# Recognition of a Type IIS restriction enzyme by a minibinder

The target was a bacterial Type IIS restriction enzyme, possibly a single domain of it, and the binder was a 69-residue miniprotein. All structures and binding effects described here were predicted by computation rather than measured at the bench.

Target sequence: MLETDFSPCHTEPLGEVSKAESNKDISLTKLAQYDKNHNIEWKSFKCEKLFSVKSNPQLNKDSFSFSENAPYPYFTRTCLNNGIAGYVEYLDEEHKIKGESIAVGMLGMQFFYMQKDFYAGQFTKTLYPKFSGLNTTIAQFFIAWLNKNQRIFQGVLVRDFEKTFNETEILLPVLDSHNIDFDFIESFIKAIQKECIKSVVLWQEREREAYKKVVKQ

Starting binder: MEKEEILVQLNFDNLIIKFIKRGDKYYARIEYNGKTREKLLGKYKRISEEKLSKMIALIFVFIIEFLKN

Predicted structure:
Amino acid sequence: MLETDFSPCHTEPLGEVSKAESNKDISLTKLAQYDKNHNIEWKSFKCEKLFSVKSNPQLNKDSFSFSENAPYPYFTRTCLNNGIAGYVEYLDEEHKIKGESIAVGMLGMQFFYMQKDFYAGQFTKTLYPKFSGLNTTIAQFFIAWLNKNQRIFQGVLVRDFEKTFNETEILLPVLDSHNIDFDFIESFIKAIQKECIKSVVLWQEREREAYKKVVKQ
Amino acid sequence: MEKEEILVQLNFDNLIIKFIKRGDKYYARIEYNGKTREKLLGKYKRISEEKLSKMIALIFVFIIEFLKN
Repeated sequence: MLETDFSPCHTEPLGEVSKAESNKDISLTKLAQYDKNHNIEWKSFKCEKLFSVKSNPQLNKDSFSFSENAPYPYFTRTCLNNGIAGYVEYLDEEHKIKGESIAVGMLGMQFFYMQKDFYAGQFTKTLYPKFSGLNTTIAQFFIAWLNKNQRIFQGVLVRDFEKTFNETEILLPVLDSHNIDFDFIESFIKAIQKECIKSVVLWQEREREAYKKVVKQ
Repeated sequence: MEKEEILVQLNFDNLIIKFIKRGDKYYARIEYNGKTREKLLGKYKRISEEKLSKMIALIFVFIIEFLKN
């Protein structure tokens, strides 16, 4: 995983990239052949089959001790920093929210993966998977589908969110009528991630070099 | 100013997917047998790993929608 490769900070060179990353396309062509060779079948699933929606046991900021080194994210309904307003010390088990879940704020209607256990503020909900194996990669895939429906969720009353969410459909690859092909999802996204991260880092280096020429010589 | 930069190109036989930057905007473009579709992924002045991961998931969803069209 690349940490901060896309910030202005300089990173190690990834090697030569001449254009369009054409030499890297061979490995991704194998992924396309994998899909064709397996006759991947696709099926729509209602979100109620995939996640349980729960209102969070919420507390405002004043209930917590914030510090830079505290272990628990504090989730709020903001869209900044993946909804994390800061980090807090352990408070109790009653208000601690289990990680490996997806959090959402009822105003922004944006969805975020929470890998670790966390605490949450007002007007937040958590989606708990009804399947095993939720991780960052799989979660980002579901979040992409859910965030496509942000306008729909924003257009309903807060009290109607759960019903609307439960009825939302996500198109998923399946091994058969009942078994979602999570390995395919994860492998495909990871292959794209590898190429995109490499190319964005190289692009940022080229932009810095071009700027230096314009400004100085 | 809408100078286009192709950041990544993915080839799957007759299917070409491009990750494109125009100013602060990022796009996915699908090219298949002379047919072209494009989708806005996001607008960002500064890129982070988290923003890129979000856009990559959107590329995948866009590919799925296109293939099932």

The binder presented a helix and an adjoining sheet to a largely helical, hydrophobic surface. Along its helix, Leu52, Ile56, Phe60 and Ile63 lay against the target's stretch from Phe184 to Val200, while Ala57, Leu58 and Val61 met the stretch from Gln140 to Lys148. Its first strand ran from the target's Trp203 to Leu28. Polar links included a hydrogen bond from binder Glu50 to target Asn82 and a salt bridge from binder Glu65 to target Lys148. Every substitution below was made in the binder.

## L52F

On a first computational pass, L52F seemed to hurt binding. Leu52 had nestled against the target's Cys196, Ile197 and Val200, but with phenylalanine no reliable pose emerged. A rigid ring was probably too bulky for this spot.

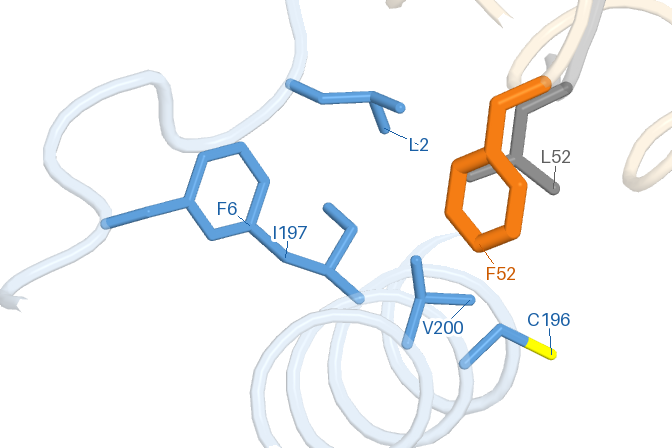
L52F near target Cys196, Ile197 and Val200, with the old side chain gray, the new one orange and target residues blue. Each close-up shows one of several predicted models, with close polar atoms joined by dashes; the discussion ignores those that don't recur across predictions.

## E49V

The predicted binding call for E49V was no change. The pose shifted, but neither glutamate nor valine made steady target contact from this helical position. The starting design remained the running best.

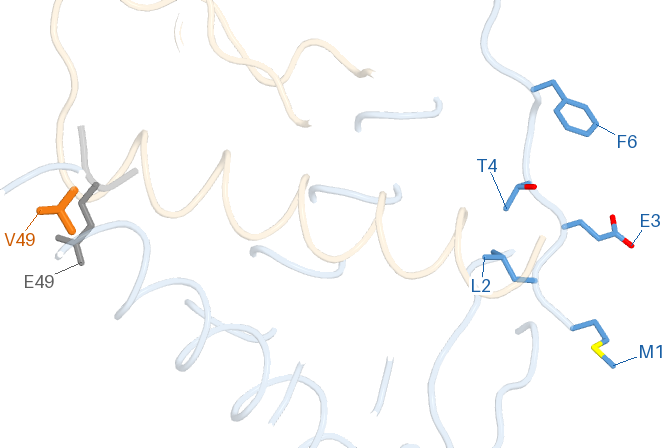
E49V near target Met1, Leu2 and Phe6.

## E49D

The E49D variant looked, in the model, like a worse binder than the running best. It kept the charge on a shorter side chain, yet could not be placed with confidence. Glu49 had no steady contact to lose, so the contacts left this unexplained.

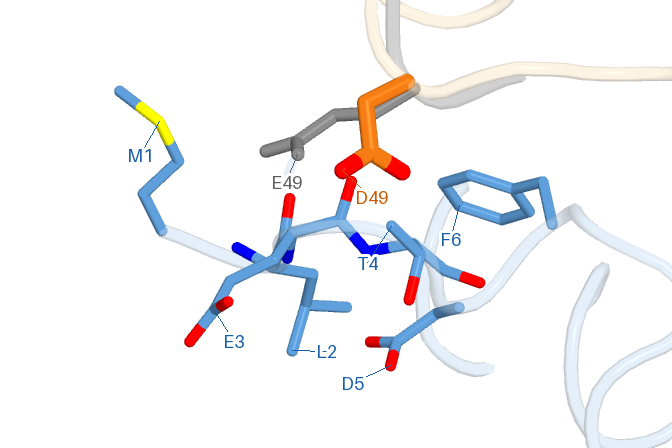
E49D laid onto the earlier design's pose, near target Glu3, Asp5 and Phe6.

## I56V

I56V was predicted to help binding. Ile56 had touched the target's Ile189, Ile192, Gln193 and Cys196; valine gave up Cys196 and kept the others as the pose shifted. Removing a methylene while preserving the branched, nonpolar shape may have let the helix settle more comfortably. This variant became the running best.

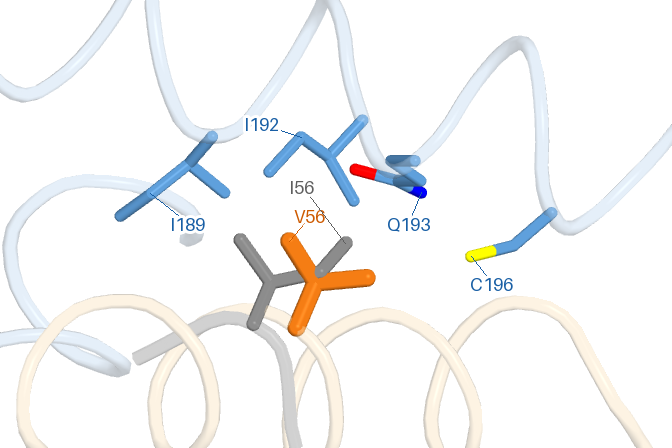
I56V beside target Ile189, Ile192, Gln193 and Cys196.

## F12Y

For F12Y, the computed call was no change in binding. In the running best, Phe12 on the first strand rested on the target's Ala32. Tyrosine also reached Leu28 in a shifted pose, but the added contact brought no evident advantage, and it was not kept.

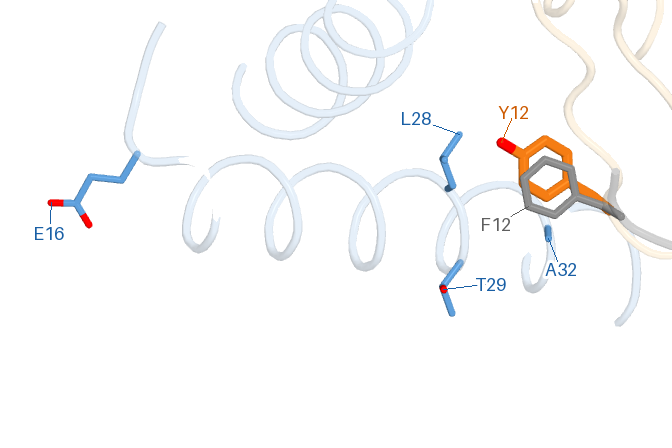
F12Y beside target Leu28 and Ala32.

## A57I

A57I looked like a far worse binder in the prediction. Ala57 had sat against the target's Gln140, and isoleucine left the complex without a dependable pose. The helix probably approached too closely here to admit a branched side chain.

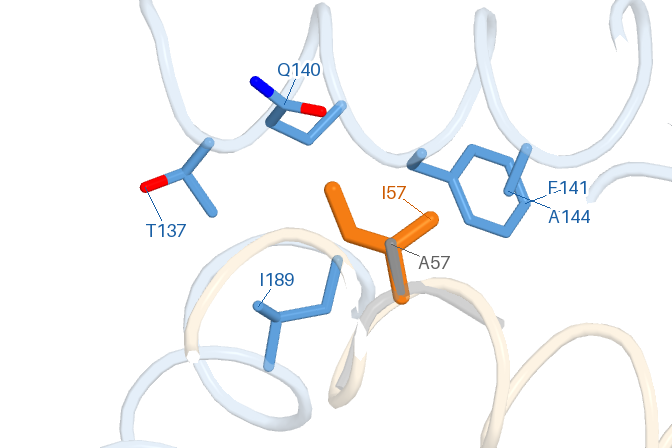
A57I laid onto the earlier design's pose, near target Gln140, Phe141 and Ala144.

## I47Y

I47Y seemed to weaken predicted binding. Ile47, in the loop before the helix, had leaned on the target's Val200, whereas tyrosine met Leu28 in a different pose. The new partner suggested that the ring had disfavored the original seating.

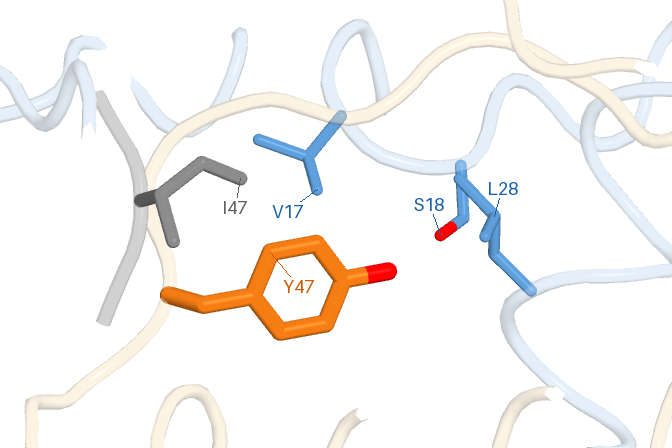
I47Y with the old binder laid onto the new pose, near target Val17, Ser18 and Leu28.

## E50L

The modelled call for E50L was a large loss. Glu50 had hydrogen-bonded to Asn82 in a target loop. Leucine's side chain cannot make that bond, and no credible pose was found, suggesting that this polar link helped position the helix.

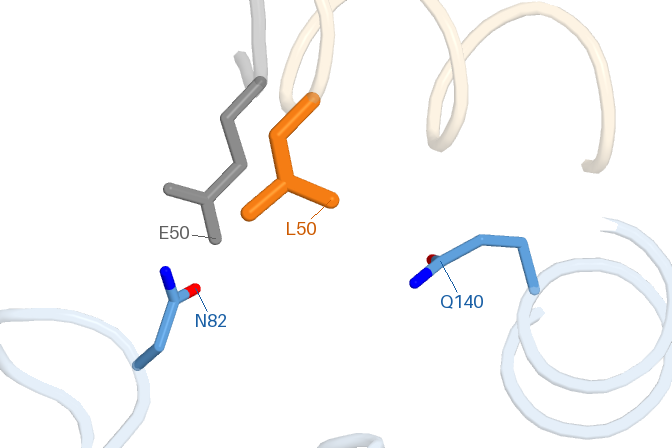
E50L near target Asn82 and Gln140.

## K68N

The K68N variant was expected to bind better than the running best. Like lysine, asparagine lay against the target's Trp42 and Leu171. As the pose shifted, binder Leu7 gained contact with target Trp203, Val56 with Cys196, and Val61 with Ala144. A short, neutral residue at the helix end may have allowed closer seating overall. K68N was carried forward alongside I56V.

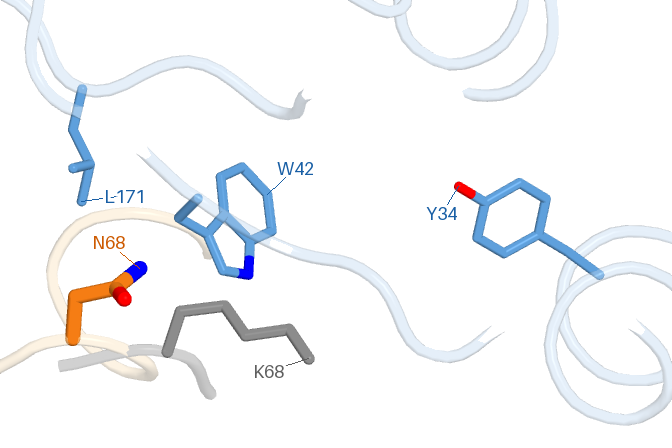
K68N beside target Tyr34, Trp42 and Leu171.

## G42V and L52F

Together, G42V and L52F seemed to hurt predicted binding badly. Gly42, on the fourth strand, had no steady target contact, while Leu52 had rested on the target's Ile197 and Val200. The variant yielded no trustworthy pose. This agreed with the earlier L52F result, although valine's share could not be separated.

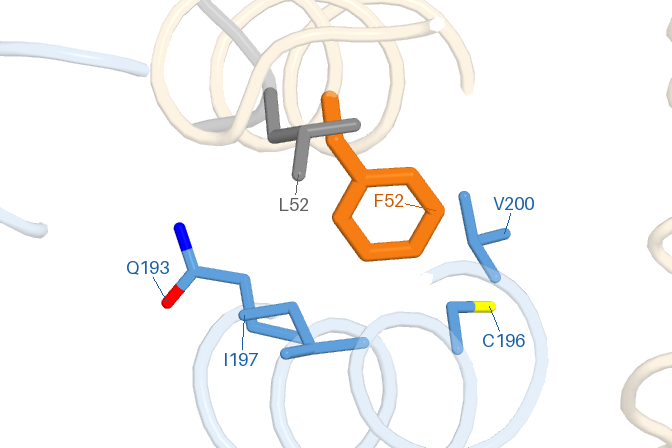
L52F, from the paired variant, near target Cys196, Ile197 and Val200.

## E65W

The computed call for E65W was a large loss of binding. Glu65 had lain along the target's Lys148 and formed a salt bridge with it; tryptophan found no steady partner. In the shifted pose, binder Glu50 and Lys54 lost their hydrogen bonds to target Asn82, and Asn68 left Trp42. The charge pair apparently helped hold the whole helix in register.

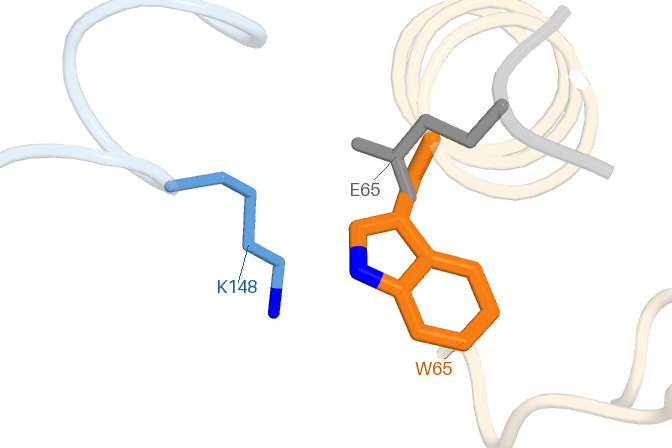
E65W near target Lys148.

## L41M and R46M

The variant combining L41M and R46M looked neither better nor worse in the model. Position 41 remained without steady contact, while the loop residue 46 went from grazing the target's Pro13 to resting on Gln204. Binder Ile47 and Ser53 gained backbone hydrogen bonds to target Gln204 and Gln193, respectively, but Glu5 lost its bond to Trp203. These changes may have cancelled, and neither substitution was kept.

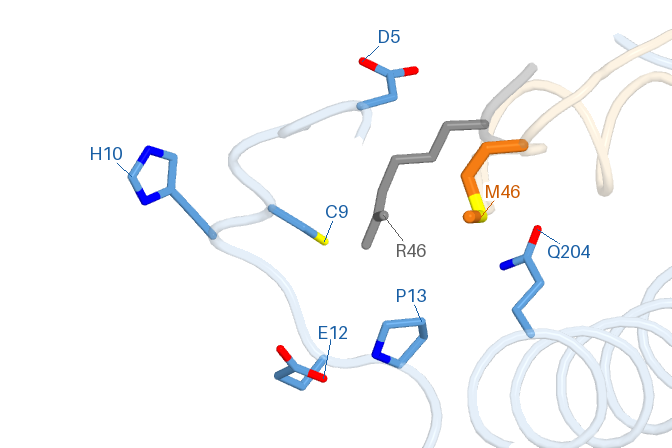
R46M near target Pro13 and Gln204.

## L52W and E65S

L52W with E65S was predicted to hurt binding severely. In a different pose, residue 52 left the target's Ile197 and Val200 for Lys148, while serine at 65 lost the salt bridge and all steady contact. Crowding and the missing charge were both plausible causes, but neither was isolated.

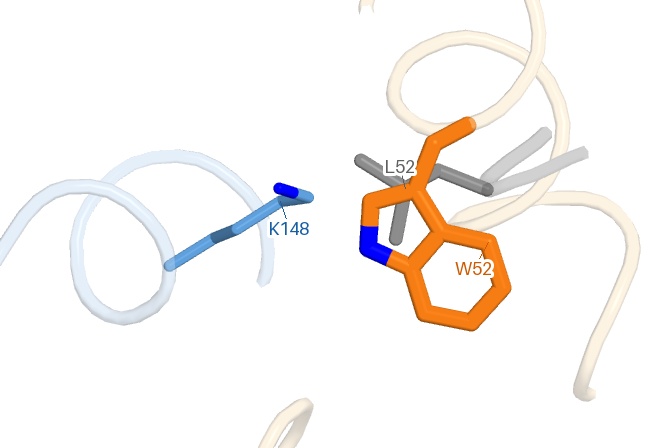
L52W with the old binder laid onto the new pose, near target Lys148.

## K45Y

The predicted binding call for K45Y was a loss. Neither side chain at this loop position engaged the target steadily. The pose shifted and binder Phe12 exchanged target Leu28 for Tyr34, so the effect appeared indirect, with no clear cause.

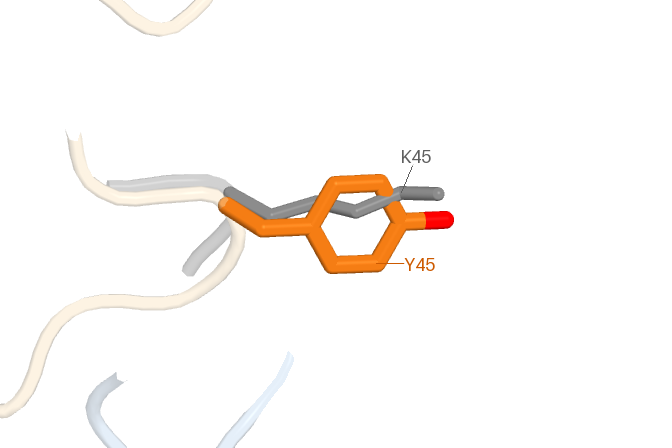
K45Y with the old binder laid onto the new pose, with no target residue close enough to draw.

## F62K

In the model, F62K looked like a far worse binder than the running best. Neither residue held a steady target contact, yet binder Glu5 and Leu7 lost target Trp203, and Phe12 lost Leu28. The phenyl ring may have supported the packing of the binder's helix against its own sheet.

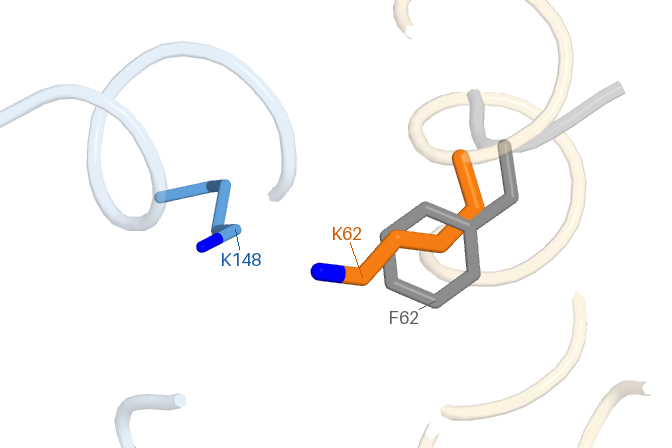
F62K near target Lys148.

## F62Q

F62Q seemed to hurt predicted binding too, though less severely. Glutamine brushed the target's Lys148, and binder Ser53 gained a hydrogen bond to Gln193, but Glu5, Leu7 and Lys21 all lost Trp203. Both polar replacements thus loosened the sheet's hold, consistent with a structural role for Phe62. Lysine may additionally have been repelled by Lys148.

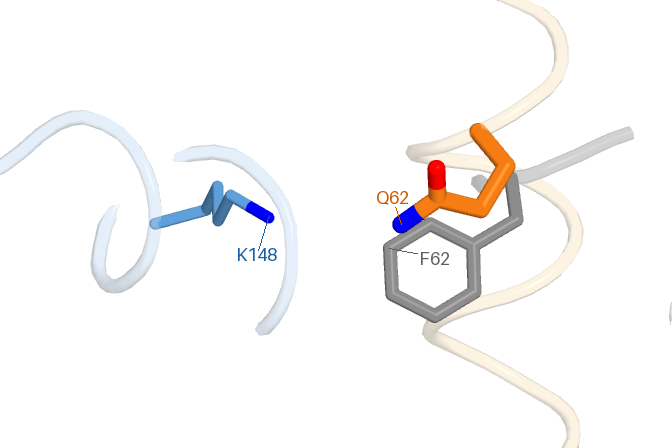
F62Q near target Lys148.

## N33D

The computed binding call for N33D was a gain. This loop position had no steady target contact before or after, and the shifted pose even separated binder Val8 from target Glu195. The contacts did not account for the improvement, but N33D joined the running best.

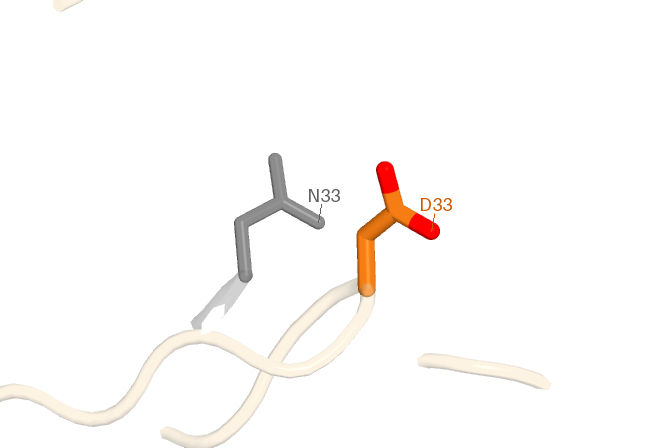
N33D, with no target residue close enough to draw.

## R22K and K39E

The variant carrying R22K and K39E looked like a better binder in the prediction. The pose shifted, with neither strand position making steady target contact before or after. Lys39 had been near the target's Lys148 in the starting design, so reversing its charge may have eased repulsion, although neither substitution was tested alone. Both were kept.

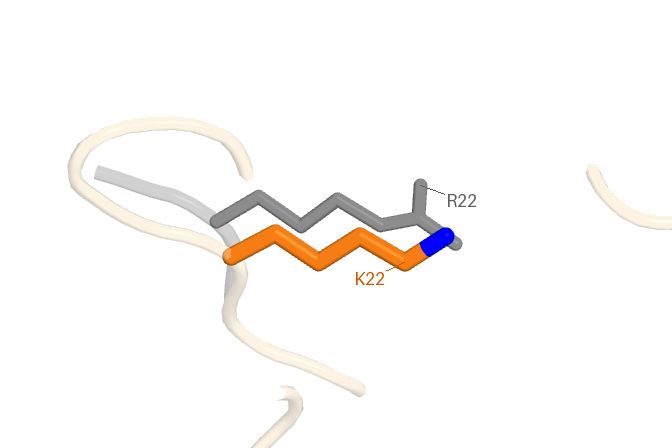
R22K, with no target residue close enough to draw.

## The final design

The best design overall carried R22K, N33D, K39E, I56V and K68N. It was predicted to bind far better than the start, with a confidently modelled interface.

Final binder: MEKEEILVQLNFDNLIIKFIKKGDKYYARIEYDGKTREELLGKYKRISEEKLSKMVALIFVFIIEFLNN

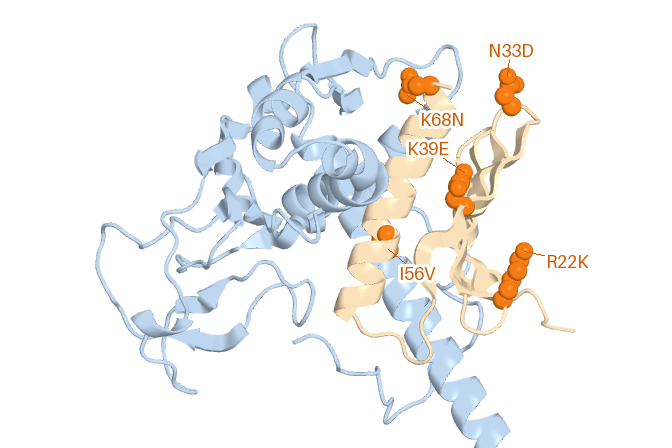
The final complex, with the target pale blue, the binder pale orange and side chains that differ from the start as orange spheres.

## What the target wanted

The predictions favored a closely fitted hydrophobic helix, with leucine at binder position 52, valine at 56 and alanine at 57. Phe60, Val61, Ile63 and Ile64, never varied, covered the surface around the target's Phe141 and Phe188, while the first strand reached Trp203 and Leu28.

They also favored polar anchors, Glu50 for the target's Asn82 and Glu65 for its Lys148, with neutral asparagine at 68. Phenylalanine was preferred at 62 and met Lys148 in the final model. Acidic residues at 33 and 39 accompanied predicted gains without steady contact.

The changes to avoid, by these predictions, were added bulk at 52 or 57, removal of either glutamate anchor, polar residues at 62, tyrosine at 45 or 47, and aspartate at 49.